Student: The target is an acylphosphatase from Atopobiaceae: MFGLGRKKSTTTKAKRESRPLEPGTRRLRMRFRGEVQGVGFRWTSQLVADRVGCTGWVRNEDDGSVSMELQGTDDQISAWFGGLSGSYARFPIDYRIDEKEDIEPVEGESGFAVRYR

The starting binder is a nanobody: EVQLVESGGGLVQPGGSLRLSCAASGFISSIAGIGWFRQAPGQEREFVALIGTKNGSTDYSDSARGRFTISRDNAKNTVYLQMNSLKPEDTGVYFCAAMVPSPDNPYGFIFYWGQGTQVTVSS

Modelled complex:
């Protein structure tokens, strides 16, 4: 085996150590429709997720909707919804969640990413 | 409290370039991110680009990706939007926005907005 030539020349900065999933961790797949593009929704989703400890991703769709996978415990997910709602208290947005289903959690995920595709 | 002042707008021909500036003052240490939004007449305000203040991460709308670059000068507390290959559909008022932790919600954020700077792309 030629593993001896493999070198990353750098000390990789370990920005996040992913832990095994906490018991009770859920992952939601969601689709948001309404006033969700052009209002900072992806940006807000990411910042709130990072603050409450949720992981996942969010993406604008070509039809004007926003797709999201959000992972955390029930308390973290509840806090995420509260933080999202609170972020728009002064400039309310009108949206609905057309799809919301539990899917298999992802081990080793860190952070909440904004995706292009 | 945060104040934002935009500058750098103007009239430019298609294919041209402009650089917008957003100078932040006040309680800037609390800013979690600074971004740019735009609004054309008769349309809703549209996200353009953002840069995070903690890790410098950036995000762009699909229409901005590849043409616009957001950057930050920490020494001047200023965020820039370099806009290249401008098209008539880029015409609008460009607003700088700063997102800070909400005083009313332990996990939420609120926006401070600038007054906007006009960008007109016309032949």
């Amino acid at each position: 085996m030629f593993g001896l030539g493999r070198k990353k020349s750098t000390t990789t900065k370990a920005k996040r150590e992913s832990r095994p999933l906490e018991p009770g961790t859920r992952r939601l797949r969601m689709r948001f429709r309404g006033e969700v593009q052009g209002v900072g929704f992806r940006w807000t989703s990411q910042l709130v997720a990072d603050r409450v400890g949720c992981t996942g991703w969010v993406r604008n769709e070509d039809d004007g909707s926003v797709s999201m996978e959000l992972q955390g415990t029930d308390d973290q997910i509840s806090a995420w919804f509260g933080g999202l709602s609170g972020s728009y208290a002064r400039f309310p947005i009108d949206y609905r969640i057309d799809e919301k289903e539990d899917i298999e959690p992802v081990e080793g995920e860190s952070g909440f990413a904004v995706r292009y595709r | 409290e945060v104040q934002l002042v935009e500058s750098g707008g103007g009239l430019v021909q298609p294919g041209g370039s402009l650089r917008l500036s957003c100078a932040a003052s006040g309680f800037i240490s609390s800013i979690a991110g600074i971004g740019w939004f735009r609004q054309a007449p008769g349309q809703e305000r549209e996200f353009v680009a953002l840069i995070g203040t903690k890790n410098g991460s950036t995000d762009y709308s699909d229409s901005a990706r590849g043409r616009f670059t957001i950057s930050r000068d920490n020494a001047k507390n200023t965020v820039y939007l370099q806009m290249n290959s401008l098209k008539p559909e880029d015409t609008g008022v460009y607003f700088c926005a700063a997102m800070v932790p909400s005083p009313d919600n332990p996990y939420g954020f609120i926006f401070y907005w600038g007054q906007g700077t006009q960008v007109t792309v016309s032949s």

Where do they meet?

Tutor: Mostly on target helices bearing Trp43, Leu47, Gly83 and Ser87, and on nearby loops. The nanobody uses CDR3, helped by CDR1, CDR2 and framework residues. Numbering is sequential along each chain. All structures and binding effects here are predictions, not measurements, and may be mistaken.

Student: With the start as our reference, what does F109Y in CDR3 do?

Tutor: It is predicted to be neutral, so the reference stays. Either ring lies against target Leu47, Val48 and Arg51, with a backbone hydrogen bond to Ser87. The hydroxyl seems to add little.

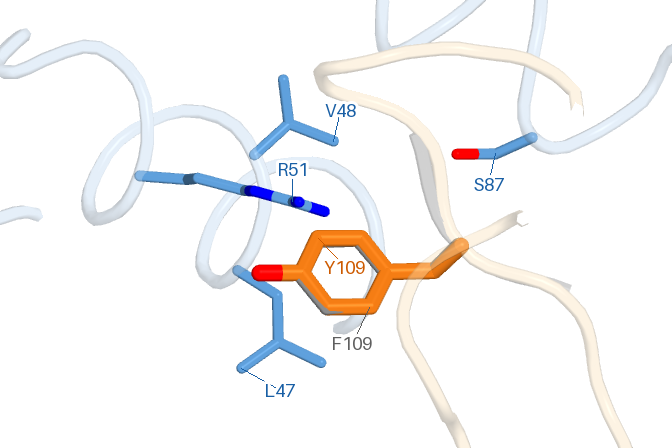
F109Y beside target Leu47, Val48, Arg51 and Ser87, with the old side chain gray, the new orange and target residues blue. Only one of the repeated predictions is pictured each time, with dashes for its possible hydrogen bonds; the description keeps to bonds found in a majority of the models.

Student: And M99W with G108A, both in CDR3?

Tutor: This mutant outperforms in silico and becomes the reference. Trp99 keeps methionine's contacts with target Trp43 and Leu47 and adds a hydrogen bond to Thr44. Ala108 rests on target Gly83, Gly86 and Ser87, a patch glycine only grazes. Either swap could be responsible.

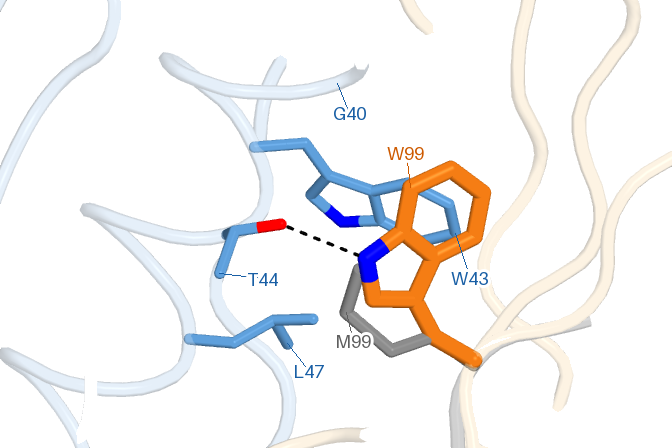
M99W with target Trp43, Thr44 and Leu47.

Student: What about A108Y?

Tutor: Predicted affinity decreases, so alanine stays. The mutant cannot be placed reliably; perhaps a ring is too bulky so near the target helix.

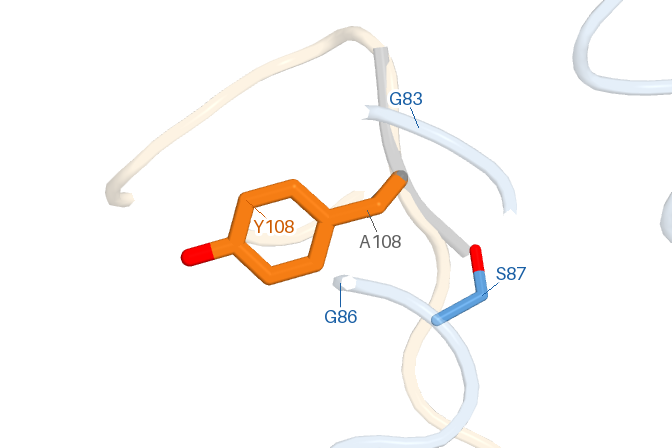
A108Y with target Gly83, Gly86 and Ser87.

Student: How does F109Q fare?

Tutor: It is predicted to bind worse. Gln109 keeps target Leu47 and the backbone bond to Ser87 but loses Val48 and Arg51, suggesting that this surface prefers a broad ring.

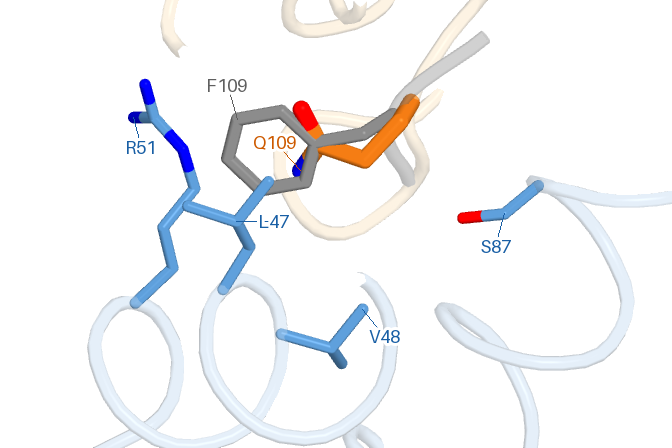
F109Q with target Leu47, Val48 and Arg51.

Student: And I110V, next door?

Tutor: Predicted affinity is about unchanged, and isoleucine stays. The shorter valine loses contact with target Arg90, so that contact looks dispensable.

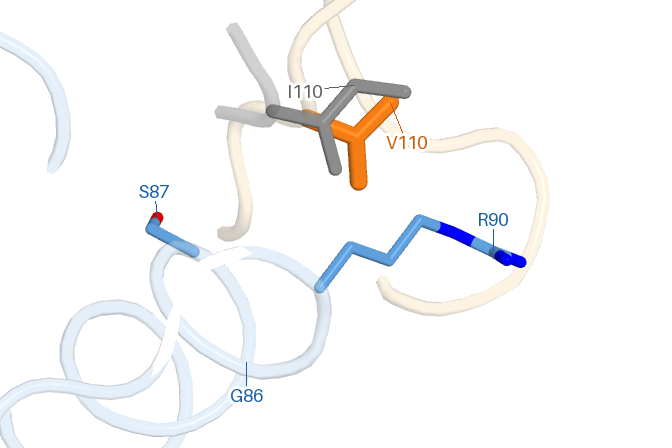
I110V with target Gly86, Ser87 and Arg90.

Student: What does K54S do in CDR2?

Tutor: Predicted affinity increases sharply, making this the reference. Neither residue has a lasting target contact, so nothing local explains it. Elsewhere, binder Phe111 gains contact with target Gly40 and a backbone hydrogen bond to Ser87, and binder Trp99 settles against target Thr44, while some other contacts go. The effect may be indirect.

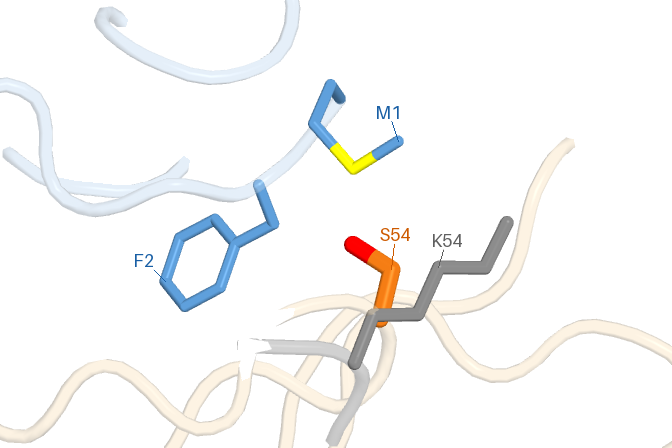
K54S with target Met1 and Phe2.

Student: And G33F in CDR1?

Tutor: It underperforms in silico. Glycine only brushes target Phe2, whereas the ring reaches Trp43 and Leu47. However, binder Phe111 loses its backbone bond to target Ser87, so the added bulk may unseat CDR3.

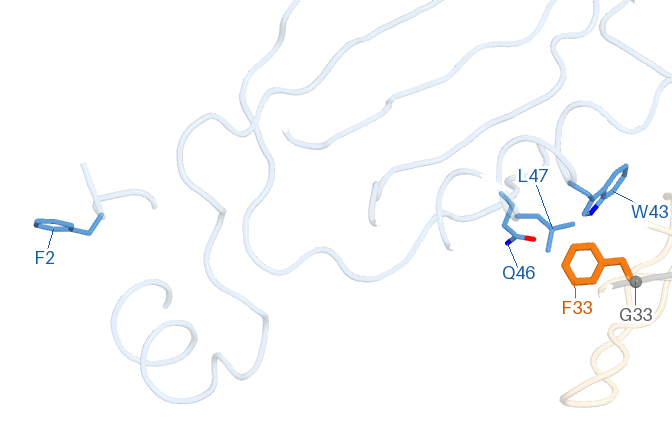
G33F with target Phe2, Trp43 and Leu47.

Student: What happens with W99F?

Tutor: It is predicted to destabilize the complex greatly. Phe99 still meets target Trp43 and Leu47 but loses Gly40 and Thr44. Tryptophan's larger ring and hydrogen-bonding NH probably both matter.

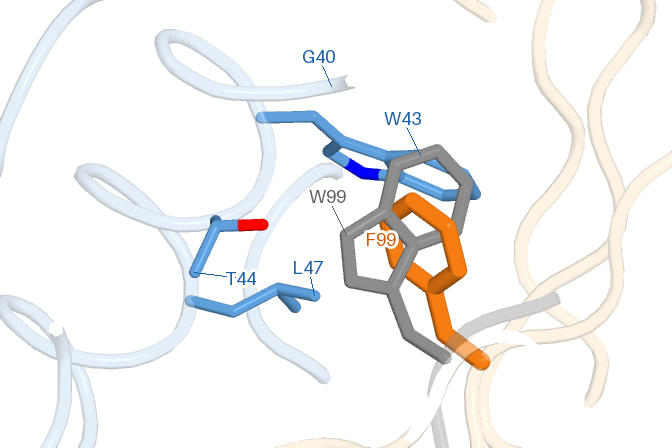
W99F with target Gly40, Trp43, Thr44 and Leu47.

Student: How about G52L in CDR2?

Tutor: This mutant is predicted to bind better and becomes the reference. A faint contact with target Phe2 gives way to a faint one with Leu47. Leucine suits that nonpolar neighbour, but so light a touch hardly explains the gain.

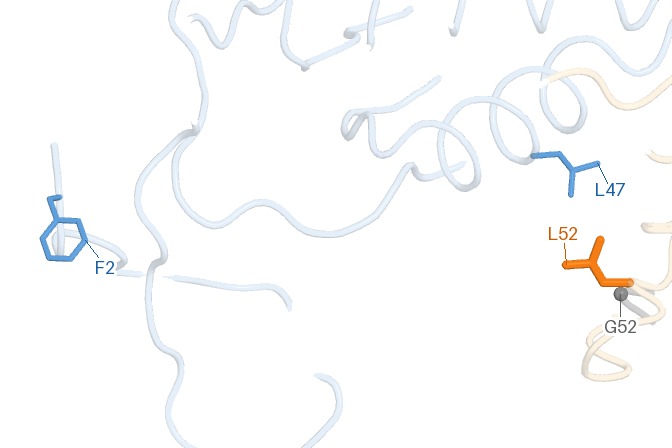
G52L with target Phe2 and Leu47.

Student: And A108R?

Tutor: The swap is predicted to be strongly deleterious. Arg108 keeps target Gly86 but loses Gly83, and the hydrogen bonds from binder Asn105 and Phe111 to the target backbone disappear. A long, charged side chain probably fits poorly where a methyl group nestles.

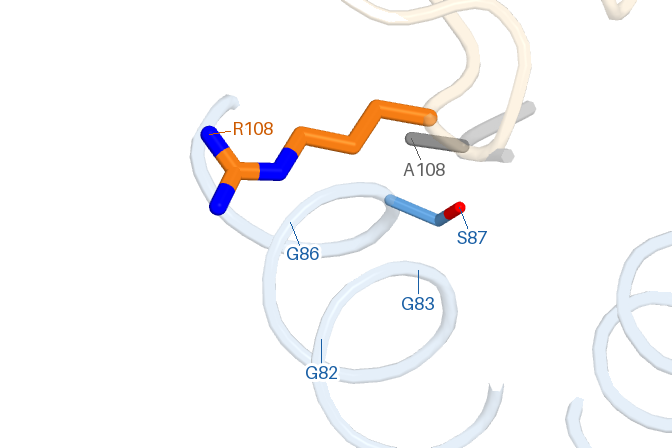
A108R with target Gly82, Gly83, Gly86 and Ser87.

Student: What does W99A do?

Tutor: Predicted affinity decreases steeply. Of tryptophan's target partners, alanine retains only Trp43, and the nanobody shifts. The large ring seems to help set its position.

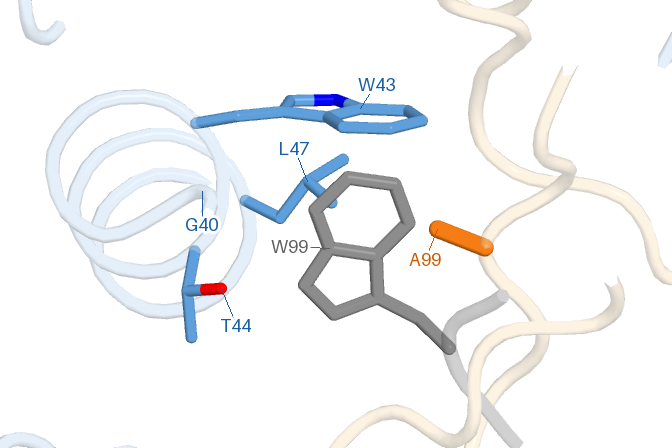
W99A with target Gly40, Trp43, Thr44 and Leu47.

Student: And W99S?

Tutor: It too is predicted to bind far worse. Ser99 touches only target Trp43, and the binder again moves. Its hydroxyl does not recover the bond to target Thr44, presumably for lack of reach.

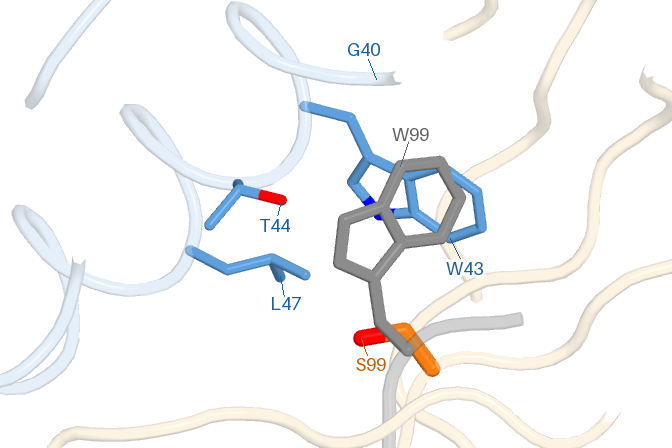
W99S with target Gly40, Trp43, Thr44 and Leu47.

Student: What about I110Q with Y112Q, in CDR3?

Tutor: The pair underperforms badly in silico. Gln110, like isoleucine, only skims the target, while Gln112 gives up tyrosine's packing against target Arg90. Binder Phe111 also loses its backbone bond. The effects of the two swaps cannot be separated.

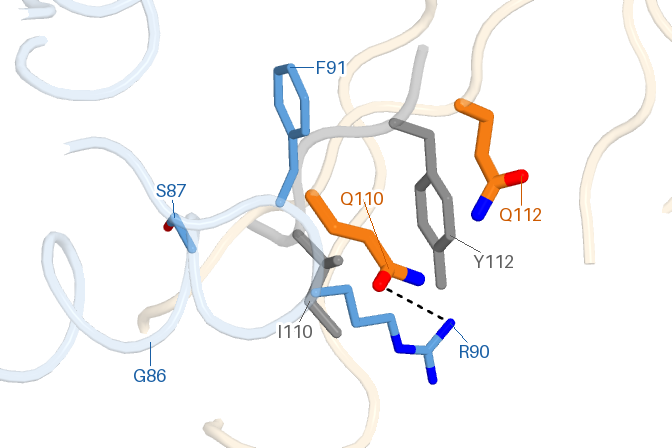
I110Q and Y112Q with target Ser87, Arg90 and Phe91.

Student: And L50Y in CDR2 with F109R?

Tutor: Together they are predicted to destabilize the complex severely. In the reference, Leu50 lies against target Trp43, and Phe109 against target Leu47, Val48 and Arg51. No dependable arrangement emerges for the mutant, so crowding at Trp43 or repulsion from Arg51 is only a guess.

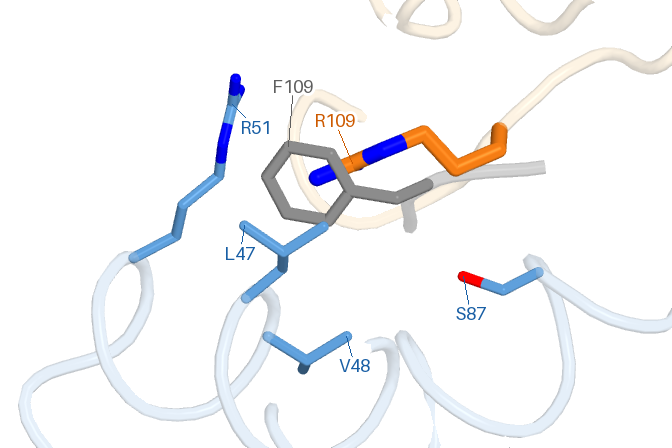
F109R with target Leu47, Val48 and Arg51.

Student: How does F109Y with I110E fare?

Tutor: It is predicted to bind much worse. Tyr109 preserves the old contacts and Glu110 gains a salt bridge to target Arg90, so the contacts offer no explanation. Tyrosine's earlier neutrality points to glutamate or the combination.

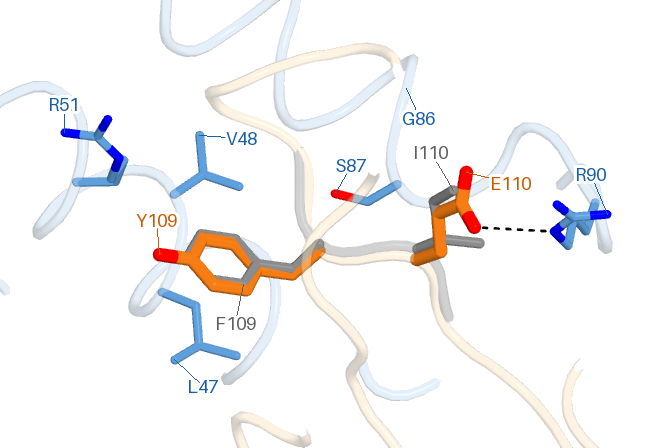
F109Y and I110E with target Leu47, Arg51, Ser87 and Arg90.

Student: And I110E with F111A?

Tutor: This pair is predicted to be highly deleterious. Glu110 again pairs with target Arg90, but Ala111 loses the ring's contacts with target Val39, Gly40 and Tyr88, along with the backbone bond to Ser87. Binder Trp99 loses packing too, so the two rings may support each other.

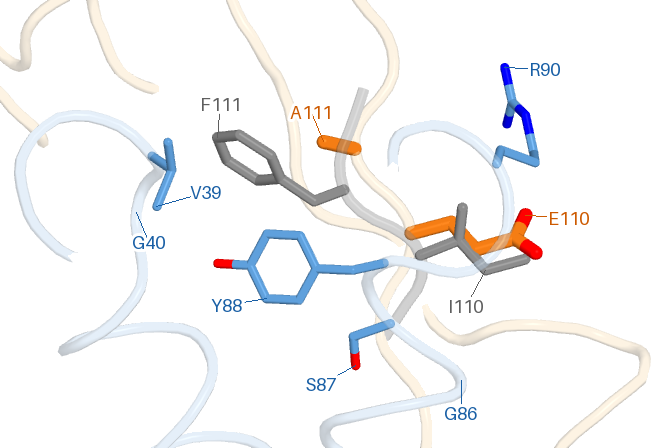
F111A and I110E with target Val39, Gly40, Tyr88 and Arg90.

Student: What about A108L with F111I?

Tutor: Predicted affinity decreases greatly. Leu108 keeps alanine's partners, but Ile111 holds only target Tyr88, and binder Asn105 loses its bond to target Gly82. Extra bulk at 108, the missing ring at 111, or both could be the cause.

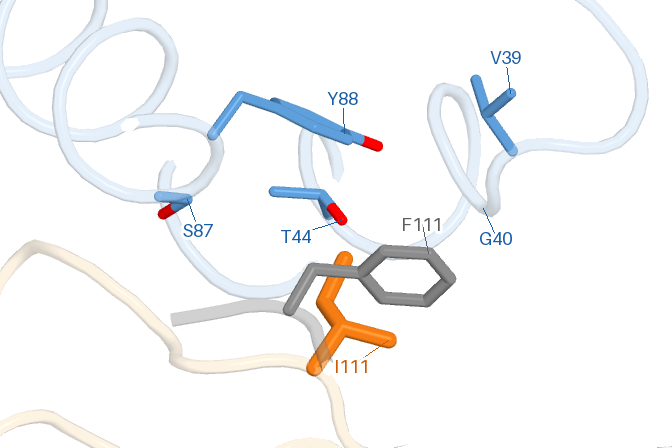
F111I with target Val39, Gly40, Ser87 and Tyr88.

Student: And I110E alone?

Tutor: It underperforms in silico. Here glutamate forms no salt bridge and, much like isoleucine, just grazes target Gly86 and Ser87. These contacts leave the loss unexplained.

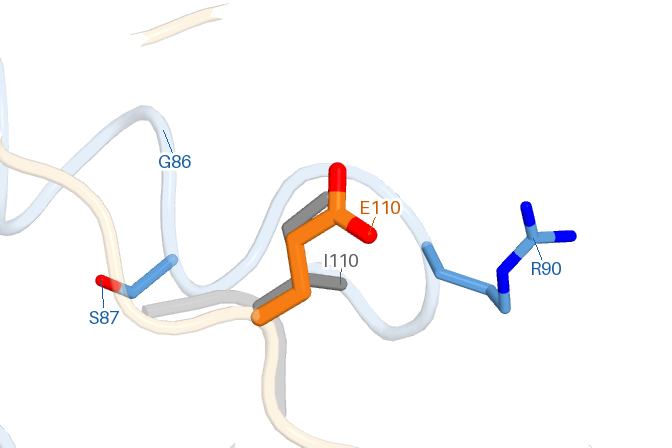
I110E with target Gly86, Ser87 and Arg90.

Student: What does I110N do?

Tutor: The mutant is predicted to bind far worse. Asn110 remains at the fringe of the interface, but binder Phe111 loses its bond to target Ser87, and binder Tyr112 leaves target Arg90. Since valine is tolerated, a branched, nonpolar residue here may help shape CDR3.

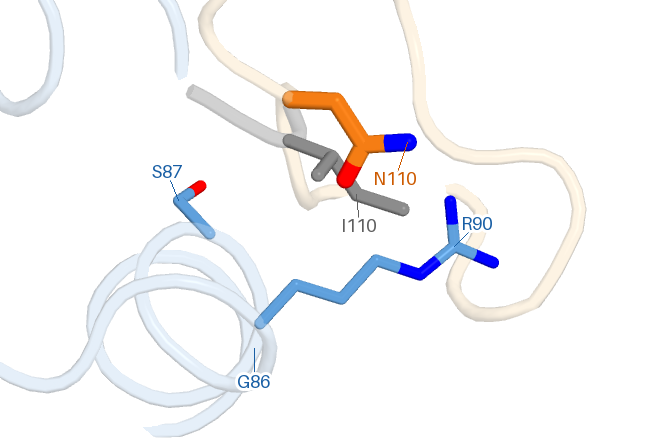
I110N with target Gly86, Ser87 and Arg90.

Student: Which design comes out best overall?

Tutor: The one carrying K54S, G52L, M99W and G108A: EVQLVESGGGLVQPGGSLRLSCAASGFISSIAGIGWFRQAPGQEREFVALILTSNGSTDYSDSARGRFTISRDNAKNTVYLQMNSLKPEDTGVYFCAAWVPSPDNPYAFIFYWGQGTQVTVSS

It is predicted to bind far better than the start, and its interface is modelled with confidence.

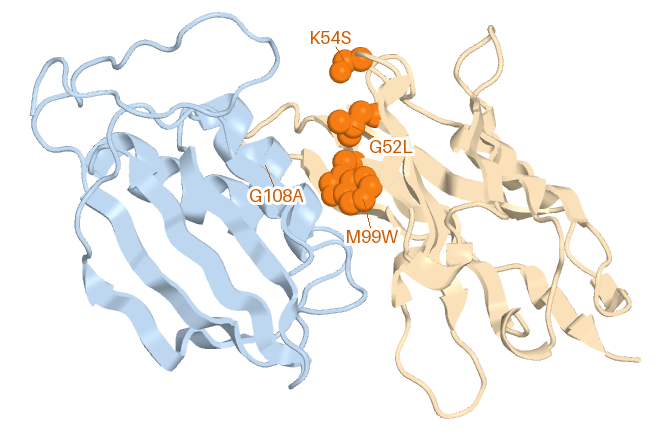
The final complex, with the target pale blue, the binder pale orange and side chains that differ from the start as orange spheres.

Student: So what does this target want from a binder?

Tutor: The predictions favor a CDR3 rich in aromatic rings. Position 99 wants tryptophan, which covers target Gly40, Trp43 and Leu47 and hydrogen-bonds to Thr44. Position 109 takes phenylalanine or, as a single swap, tyrosine, against target Leu47, Val48 and Arg51. Binder Phe111, by target Val39 and Tyr88, and binder Tyr112, by target Arg90, also look worth keeping, though that evidence comes from paired swaps.

Around those rings, the predictions favor a small alanine at 108 against the target's helical glycines, isoleucine or valine at 110, and leucine at 52 and serine at 54 in CDR2. They disfavor a smaller residue at 99, bulk at 33 or 108, glutamine at 109, and polar or charged residues at 110, even when a salt bridge is within reach.